Client: My target is a STAS domain-containing protein from Actinocrinis, possibly just one domain of it: MQPSKSQGACARPVGTEVSEDCDGASVVSRLRIWNSGGNLWHLSGQADLSTEPVLRAAMRSVSAAGGGLVLDCGELSFIDVASLRAIARTACGLGTPVTVNGANETLRRAWSLLDLHAAAPNVEFST

My starting design is an 85-residue minibinder: SSQAEIERIFKEQYKMMEELLELAEELEPTIKKRYPESYVKEMRRRQKDLKKKGDEVEKQGPTEESLEEFLEEMQKLKDLLFVPN

In silico complex, binder last:
Amino acid sequence: MQPSKSQGACARPVGTEVSEDCDGASVVSRLRIWNSGGNLWHLSGQADLSTEPVLRAAMRSVSAAGGGLVLDCGELSFIDVASLRAIARTACGLGTPVTVNGANETLRRAWSLLDLHAAAPNVEFST
Amino acid sequence: SSQAEIERIFKEQYKMMEELLELAEELEPTIKKRYPESYVKEMRRRQKDLKKKGDEVEKQGPTEESLEEFLEEMQKLKDLLFVPN
């Protein structure tokens, strides 16, 4: 779901949460996150407002497991700022070294410009 | 002490504004492909408002209040970015 809000008490009755413009409204999230063993976690797809619950659940699992984190972003196509901040908060809370793989130069620049180095000083980018 | 610190912070943040505006400009073609024109127009408006605010504060000299307002404008633009990977 795009971050365009459908606010307002609806004069139209439809109880519908219309992702009416969202055909093929699949239950499959645009963001996939999985652990492939140990502390290695993978992001694939797109992270935005519509995928926030998926990211939040994964970050809770990372936090609960403890022990470092290696985050592979090689299949990540897009990420919004709120999702980057959630990752940074999780990484900071771990307190151990966190490595991010597969982030391109634009993502690294954005991380810096959003002051996420300060928010999560234990994050290091690989490659 | 307080005024000198405010001026130091503003100088650093003005430079960061310039880099943020540059990044936003670079990201616009990608965002345009995925989001409606109204979203792109909002991004452009935020860029203009931010630059205008930064220039006004630079010209007048920052105060605690105007620095805070400048940082808020920076945050509004930051919140609209999507970063391709």

How does it sit?

Consultant: All the structures and outcomes here are computed predictions, with no assay behind them. The binder ends in a short strand whose Val83 pairs backbones with target Ile79 and rests against target Thr106, Leu107 and Ala110. Its last residue, Asn85, hydrogen-bonds to the target backbone. The binder's first helix lies across target Phe78, Ala110 and Leu113. Salt bridges join binder Glu26, Lys78 and Asp79 to target Arg109, Asp115 and Arg85, respectively.

Client: If binder asparagine 85 goes to threonine, does binding go down?

Consultant: Yes, predicted binding falls sharply. Asn85 hydrogen-bonds to the backbone of target Cys73, Leu76, Gly102 and Asn104, pairs backbones with Ser77 and touches Leu107. The threonine variant has no reliable placement. Its shorter, branched side chain probably cannot replace an amide that both donates and accepts hydrogen bonds.

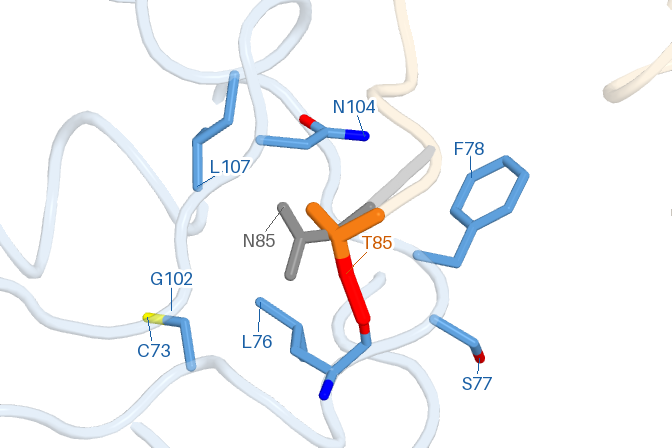
Asparagine 85 to threonine near target Cys73, Leu76, Gly102 and Asn104, with the old side chain gray, the new one orange and target residues blue. Throughout, dashed lines are the polar contacts of just the one model drawn; only those that persist from model to model count as bonds in the text.

Client: Does phenylalanine 82 to tryptophan bind less well than the incumbent, the best design so far?

Consultant: No, it is predicted to bind about as well. Either ring lies against target Asp48 and Asp80, so extra aromatic surface seems to offer little beside these acids. Binder Pro84 picks up target Thr106, but the starting design stays.

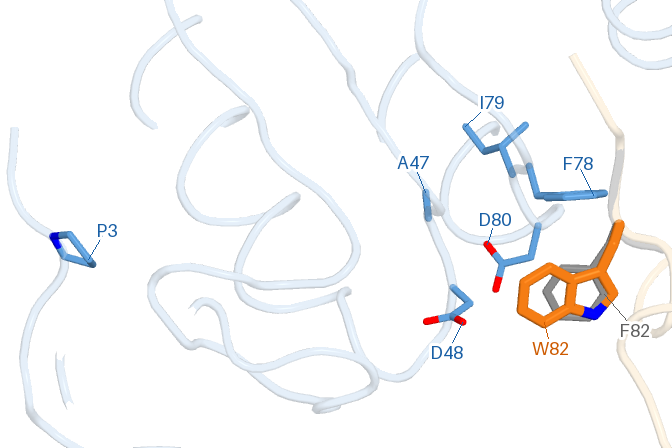
Phenylalanine 82 to tryptophan, with target Asp48, Phe78 and Asp80.

Client: Are lysine 15 to glutamate and leucine 81 to phenylalanine, together, likely to hurt?

Consultant: No, they are predicted to help greatly, and both enter the incumbent. Binder position 15 has no lasting target contact either way. Leu81 only grazes target Ile79, Asp80 and Val81, whereas Phe81 pairs backbones with Val81 and leans on Leu114. Binder Pro84 loses its backbone hydrogen bond to target Asn104. The ring may help extend the strand pairing, but neither swap can be credited alone.

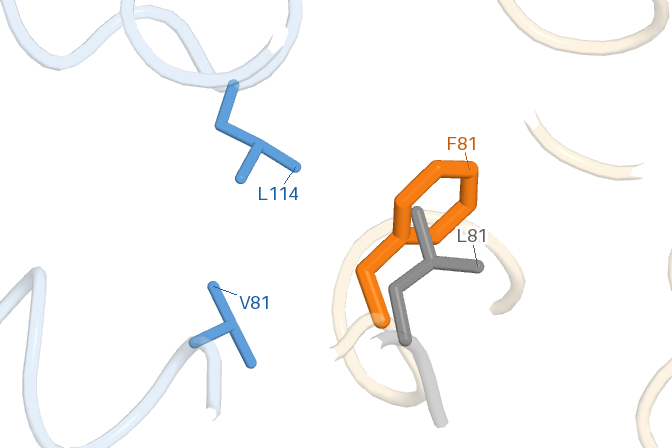
Leucine 81 to phenylalanine, with target Val81 and Leu114.

Client: Does isoleucine 31 to tyrosine strengthen binding?

Consultant: Yes, it strengthens predicted binding and is carried forward. Neither side chain holds a contact with the target. Binder Tyr35 now reaches target Phe78, while binder Phe81 leaves target Leu114. The effect may be indirect, with the larger ring adjusting how the end of the first helix sits.

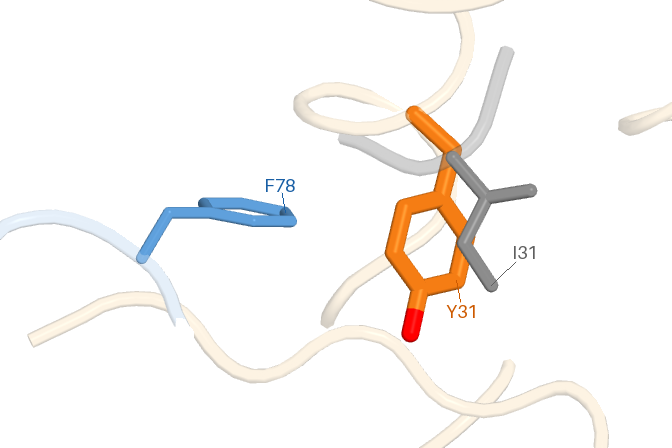
Isoleucine 31 to tyrosine, with target Phe78.

Client: Predict what methionine 74 to arginine does to complex formation.

Consultant: It is predicted to leave it essentially unaffected, so the incumbent stands. Met74, in the binder's third helix, has no regular target partner. Arginine merely brushes target Asp115, and those opposite charges form no salt bridge.

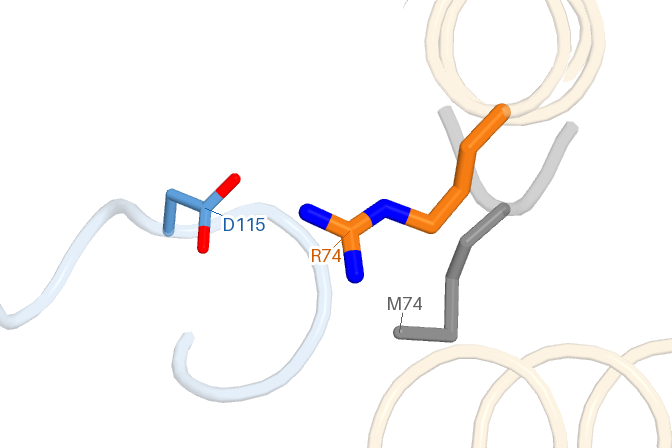
Methionine 74 to arginine, with target Asp115.

Client: Would glutamate 25 to asparagine be preferred over the incumbent?

Consultant: No, neither is predicted to bind better, and the swap is left out. This position in the binder's first helix stays clear of the target, which probably explains why removing its charge matters little.

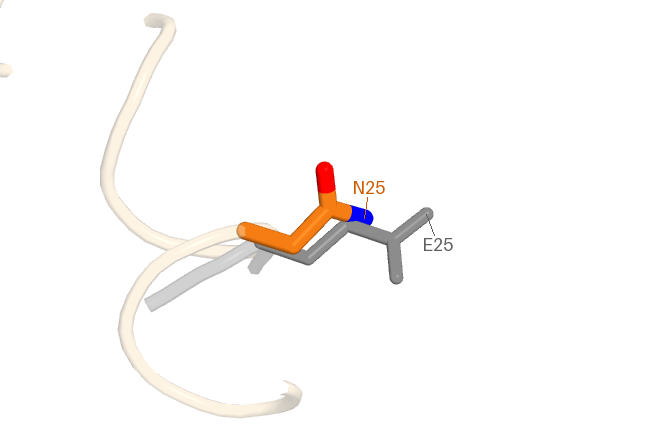
Glutamate 25 to asparagine, with no target residue close enough to draw.

Client: With proline 36 to glutamate plus phenylalanine 82 to tryptophan, does binding drop?

Consultant: Yes, it drops in the prediction, so neither is kept. Binder loop position 36 stays off the target, while the ring at 82 moves from target Asp48 and Asp80 to Phe78. Binder Leu27 and Gln75 gain target Thr106 and Arg85, respectively, but binder Lys78 loses its salt bridge to Asp115. Tryptophan alone is neutral in the starting design, so the cause could be the lost proline, the combination or the changed background.

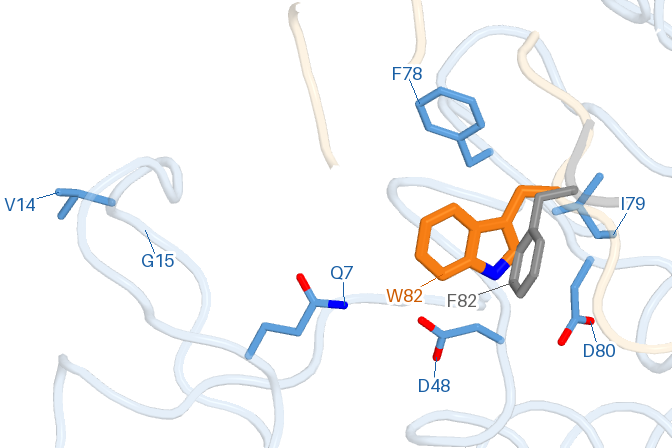
Phenylalanine 82 to tryptophan in the double variant, with target Asp48, Phe78 and Asp80.

Client: Does the valine 83 to isoleucine variant bind less well than the incumbent?

Consultant: No, about equally well by prediction, and valine stays. Isoleucine keeps the backbone pairing with target Ile79 and the packing against Thr106, Leu107 and Ala110, though binder Tyr35 slips off target Phe78. Both side chains are hydrophobic and beta-branched, which suits a strand facing this largely nonpolar patch.

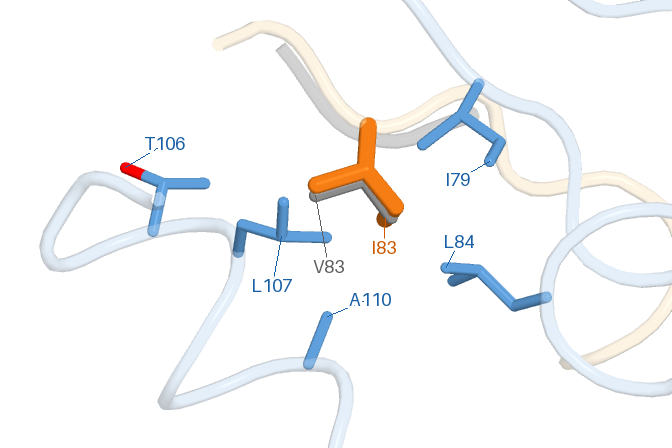
Valine 83 to isoleucine, with target Ile79, Thr106, Leu107 and Ala110.

Client: Would aspartate 79 to tyrosine with proline 84 to alanine hurt the interaction?

Consultant: Yes, the pair is expected to hurt it badly and is dropped. Binder Asp79's salt bridge to target Arg85 disappears, as does Pro84's packing on target Phe78 and Thr106, and neither replacement finds a stable partner. The binder shifts, separating its Phe81, Val83 and Asn85 from target Val81, Ala110 and Cys73, respectively. Losing a charge pair and a rigid residue together may loosen the whole tail.

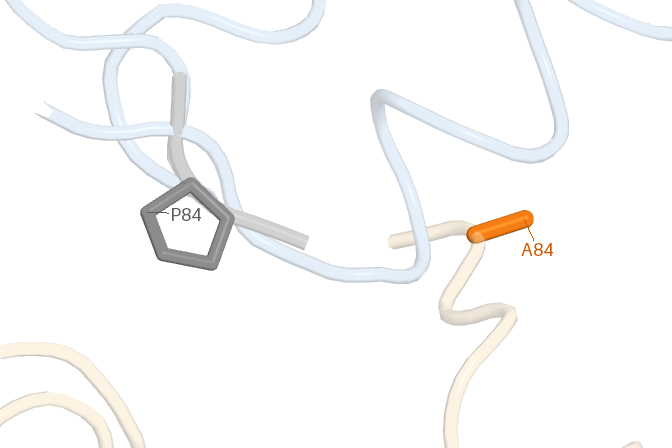
Proline 84 to alanine, with the old binder laid onto the new pose and no target residue near enough to draw.

Client: Does glutamate 26 to methionine make binding stronger?

Consultant: No, predicted binding gets much weaker, and glutamate stays. Binder Glu26 forms a salt bridge with target Arg109, while the methionine variant finds no dependable pose. A long nonpolar side chain may suit that charged neighbour poorly, but this variant cannot separate that from the loss of the bridge.

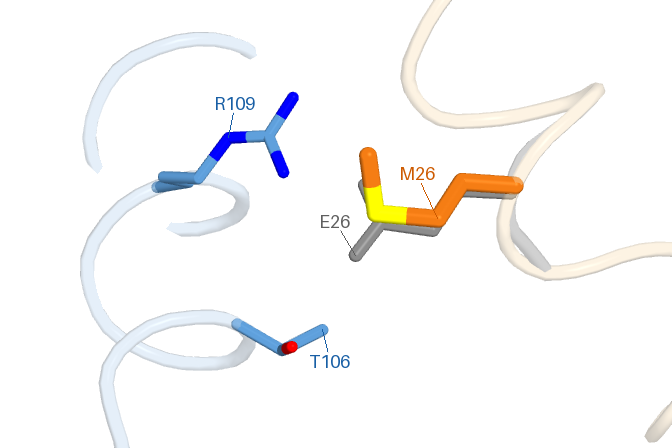
Glutamate 26 to methionine, laid onto the earlier design's pose, with target Thr106 and Arg109.

Client: What is the outlook for complex formation with phenylalanine 82 to valine?

Consultant: It is predicted to be favoured, and this variant becomes the incumbent. Valine keeps target Asp80 and trades Asp48 for Phe78, while binder Tyr35 lets go of Phe78. Tryptophan also reaches Phe78 in an unfavourable variant, so that contact alone is an unlikely explanation. Valine's compact shape and preference for strands may matter more.

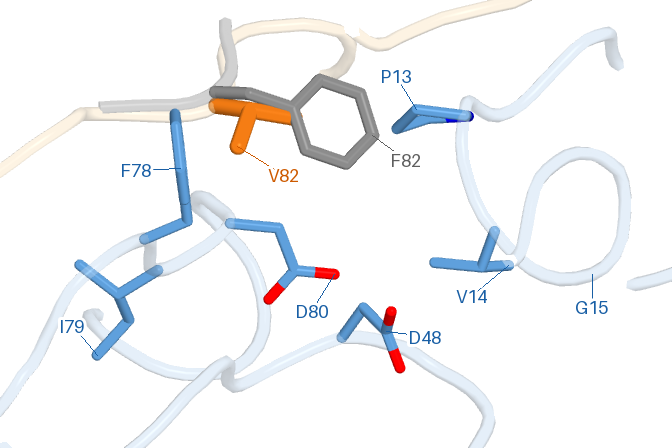
Phenylalanine 82 to valine, with target Asp48, Phe78 and Asp80.

Client: Would arginine 34 to lysine engage the target better than the incumbent?

Consultant: No, the predictions are about even, so arginine remains. Both side chains lie against target Phe78. Lysine adds a hydrogen bond to target Gln46 but brings its positive charge near target Arg30, and these effects may cancel.

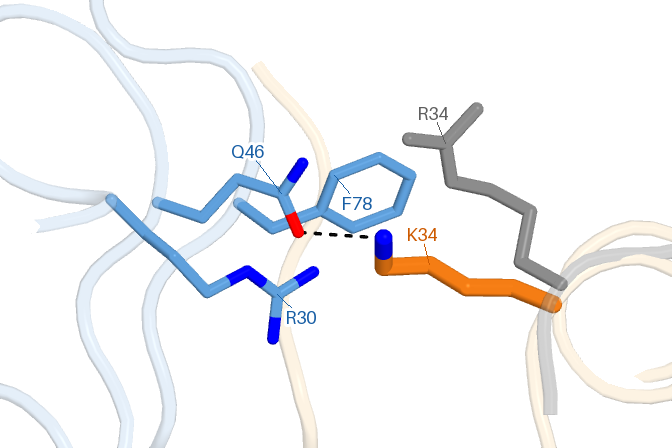
Arginine 34 to lysine, with target Arg30, Gln46 and Phe78.

Client: After phenylalanine 81 to tyrosine, does binding go down?

Consultant: No, it stays level in the prediction, and phenylalanine is retained. Tyrosine preserves the backbone pairing with target Val81 and regains contact with Leu114. Either aromatic ring seems acceptable, with no evident benefit from the hydroxyl.

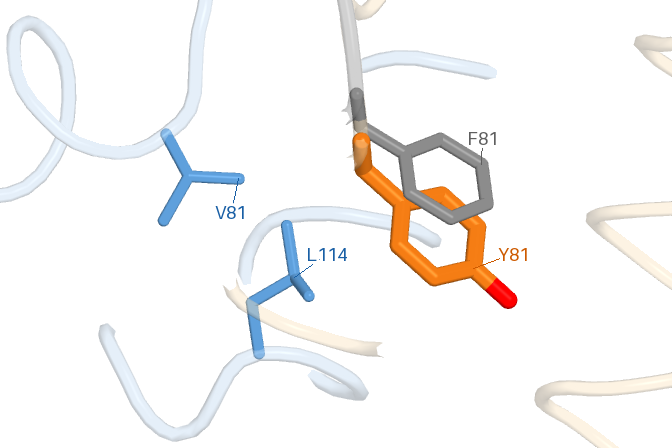
Phenylalanine 81 to tyrosine, with target Val81 and Leu114.

Client: Does glutamate 42 to lysine bind less well than the incumbent?

Consultant: No, modelled binding is much the same, and the swap is not adopted. Position 42, in the binder's second helix, makes no persistent target contact with either charge, so the reversal probably goes unfelt.

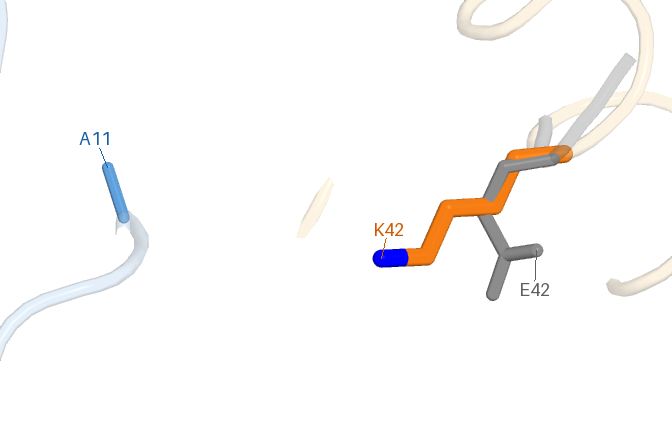
Glutamate 42 to lysine, with target Ala11.

Client: Is glutamate 26 to threonine likely to hurt?

Consultant: No, the interaction is expected to stay about the same, so the incumbent holds. The salt bridge to target Arg109 goes, and threonine makes no replacement contact. The bridge therefore looks dispensable here. Methionine's large penalty more likely reflects its own side chain, although that variant also differs at position 82.

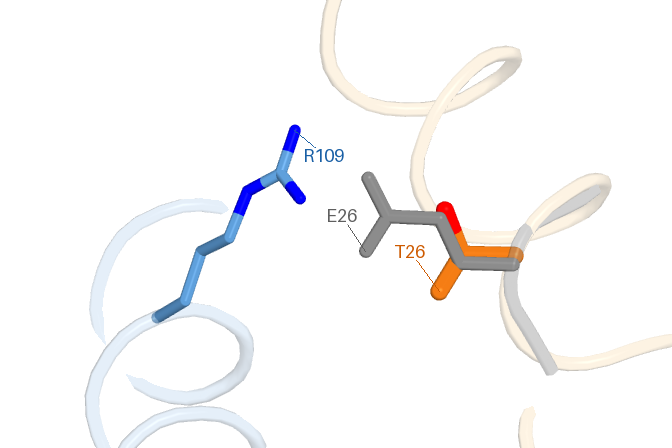
Glutamate 26 to threonine, with target Arg109.

Client: Does proline 84 to alanine, on its own, strengthen binding?

Consultant: No, predicted binding gets weaker, and proline stays. Alanine keeps target Phe78 but loses Thr106, and binder Leu23 comes away from target Arg109. New hydrogen bonds from the backbone of binder Ala84 and Asn85 to target Asn104 do not compensate. Proline's ring probably both fills space and stiffens the tail. The larger loss in the earlier pair hints that the swap at 79 also does harm.

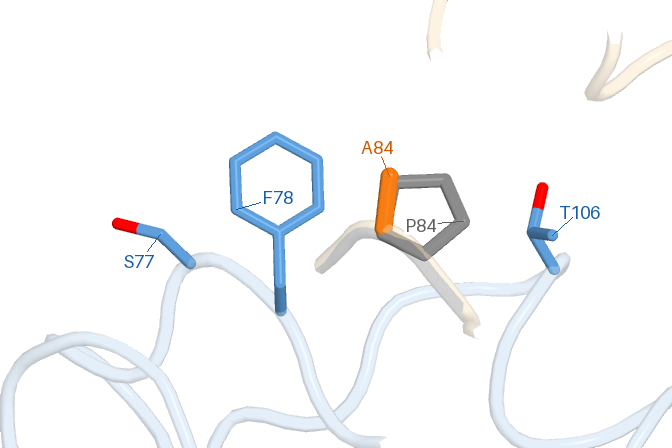
Proline 84 to alanine, with target Ser77, Phe78 and Thr106.

Client: Predict the effect of glutamate 42 to glutamine on complex formation.

Consultant: It is predicted to be essentially unaffected, leaving the incumbent in place. The neutral amide, like the acid it replaces, has no settled partner on the target.

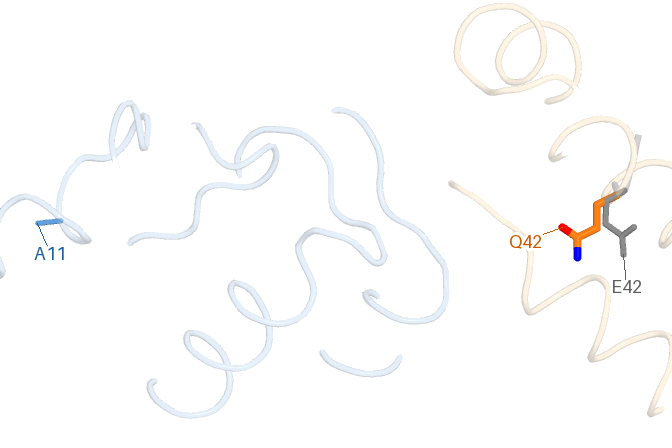
Glutamate 42 to glutamine, with target Ala11.

Client: Would glutamate 42 to aspartate be preferred over the incumbent?

Consultant: No, neither is predicted to bind better, so glutamate is kept. The shorter acid only skims target Ala11, where glutamate has no firm contact. This position appears to contribute little.

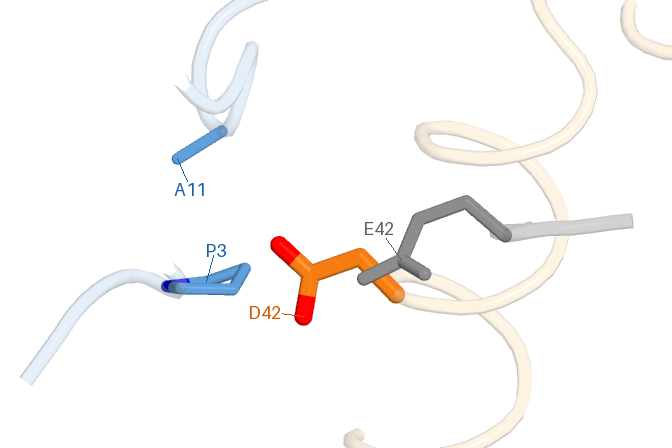
Glutamate 42 to aspartate, with target Pro3 and Ala11.

Client: Which design is best overall?

Consultant: The one combining lysine 15 to glutamate, isoleucine 31 to tyrosine, leucine 81 to phenylalanine and phenylalanine 82 to valine. It is predicted to bind far better than the start, with a confidently modelled interface. Its sequence is: SSQAEIERIFKEQYEMMEELLELAEELEPTYKKRYPESYVKEMRRRQKDLKKKGDEVEKQGPTEESLEEFLEEMQKLKDLFVVPN

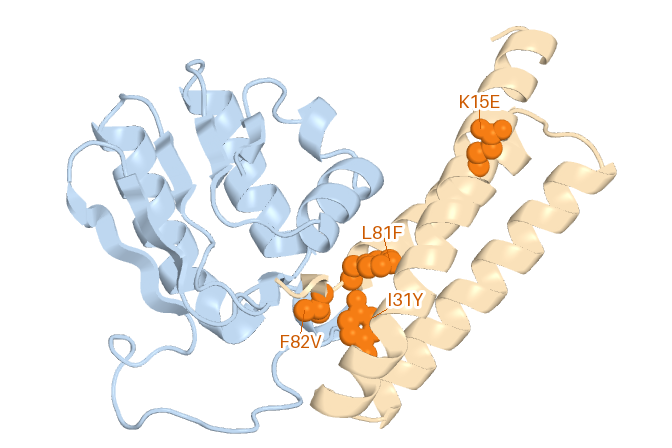
The whole final complex, with the target pale blue, the binder pale orange and the side chains that differ from the start as orange spheres.

Client: So what does this target want from a binder?

Consultant: The predictions favour a terminal strand paired with the target's backbone around Ile79 and Val81. On the binder, that goes with phenylalanine or tyrosine at 81, compact valine at 82, and valine or isoleucine at 83 facing target Thr106, Leu107 and Ala110. Proline is favoured at 84, and asparagine at 85 for its hydrogen bonds to the target backbone.

Around that strand, the favoured design holds binder Lys78 and Asp79 opposite target Asp115 and Arg85, though neither is tested alone. Binder Glu19 and Leu23 cover target Leu113, while binder Thr30 and arginine or lysine at 34 cover target Phe78. Tyrosine is favoured at binder position 31, apparently indirectly, and glutamate or threonine serves at 26.

The predictions argue against threonine at 85, alanine at 84 and methionine at 26. They also disfavour tyrosine at 79 combined with alanine at 84, and glutamate at 36 combined with tryptophan at 82. The swaps tried at binder positions 25, 42 and 74, which have little or no target contact, bring no predicted gain.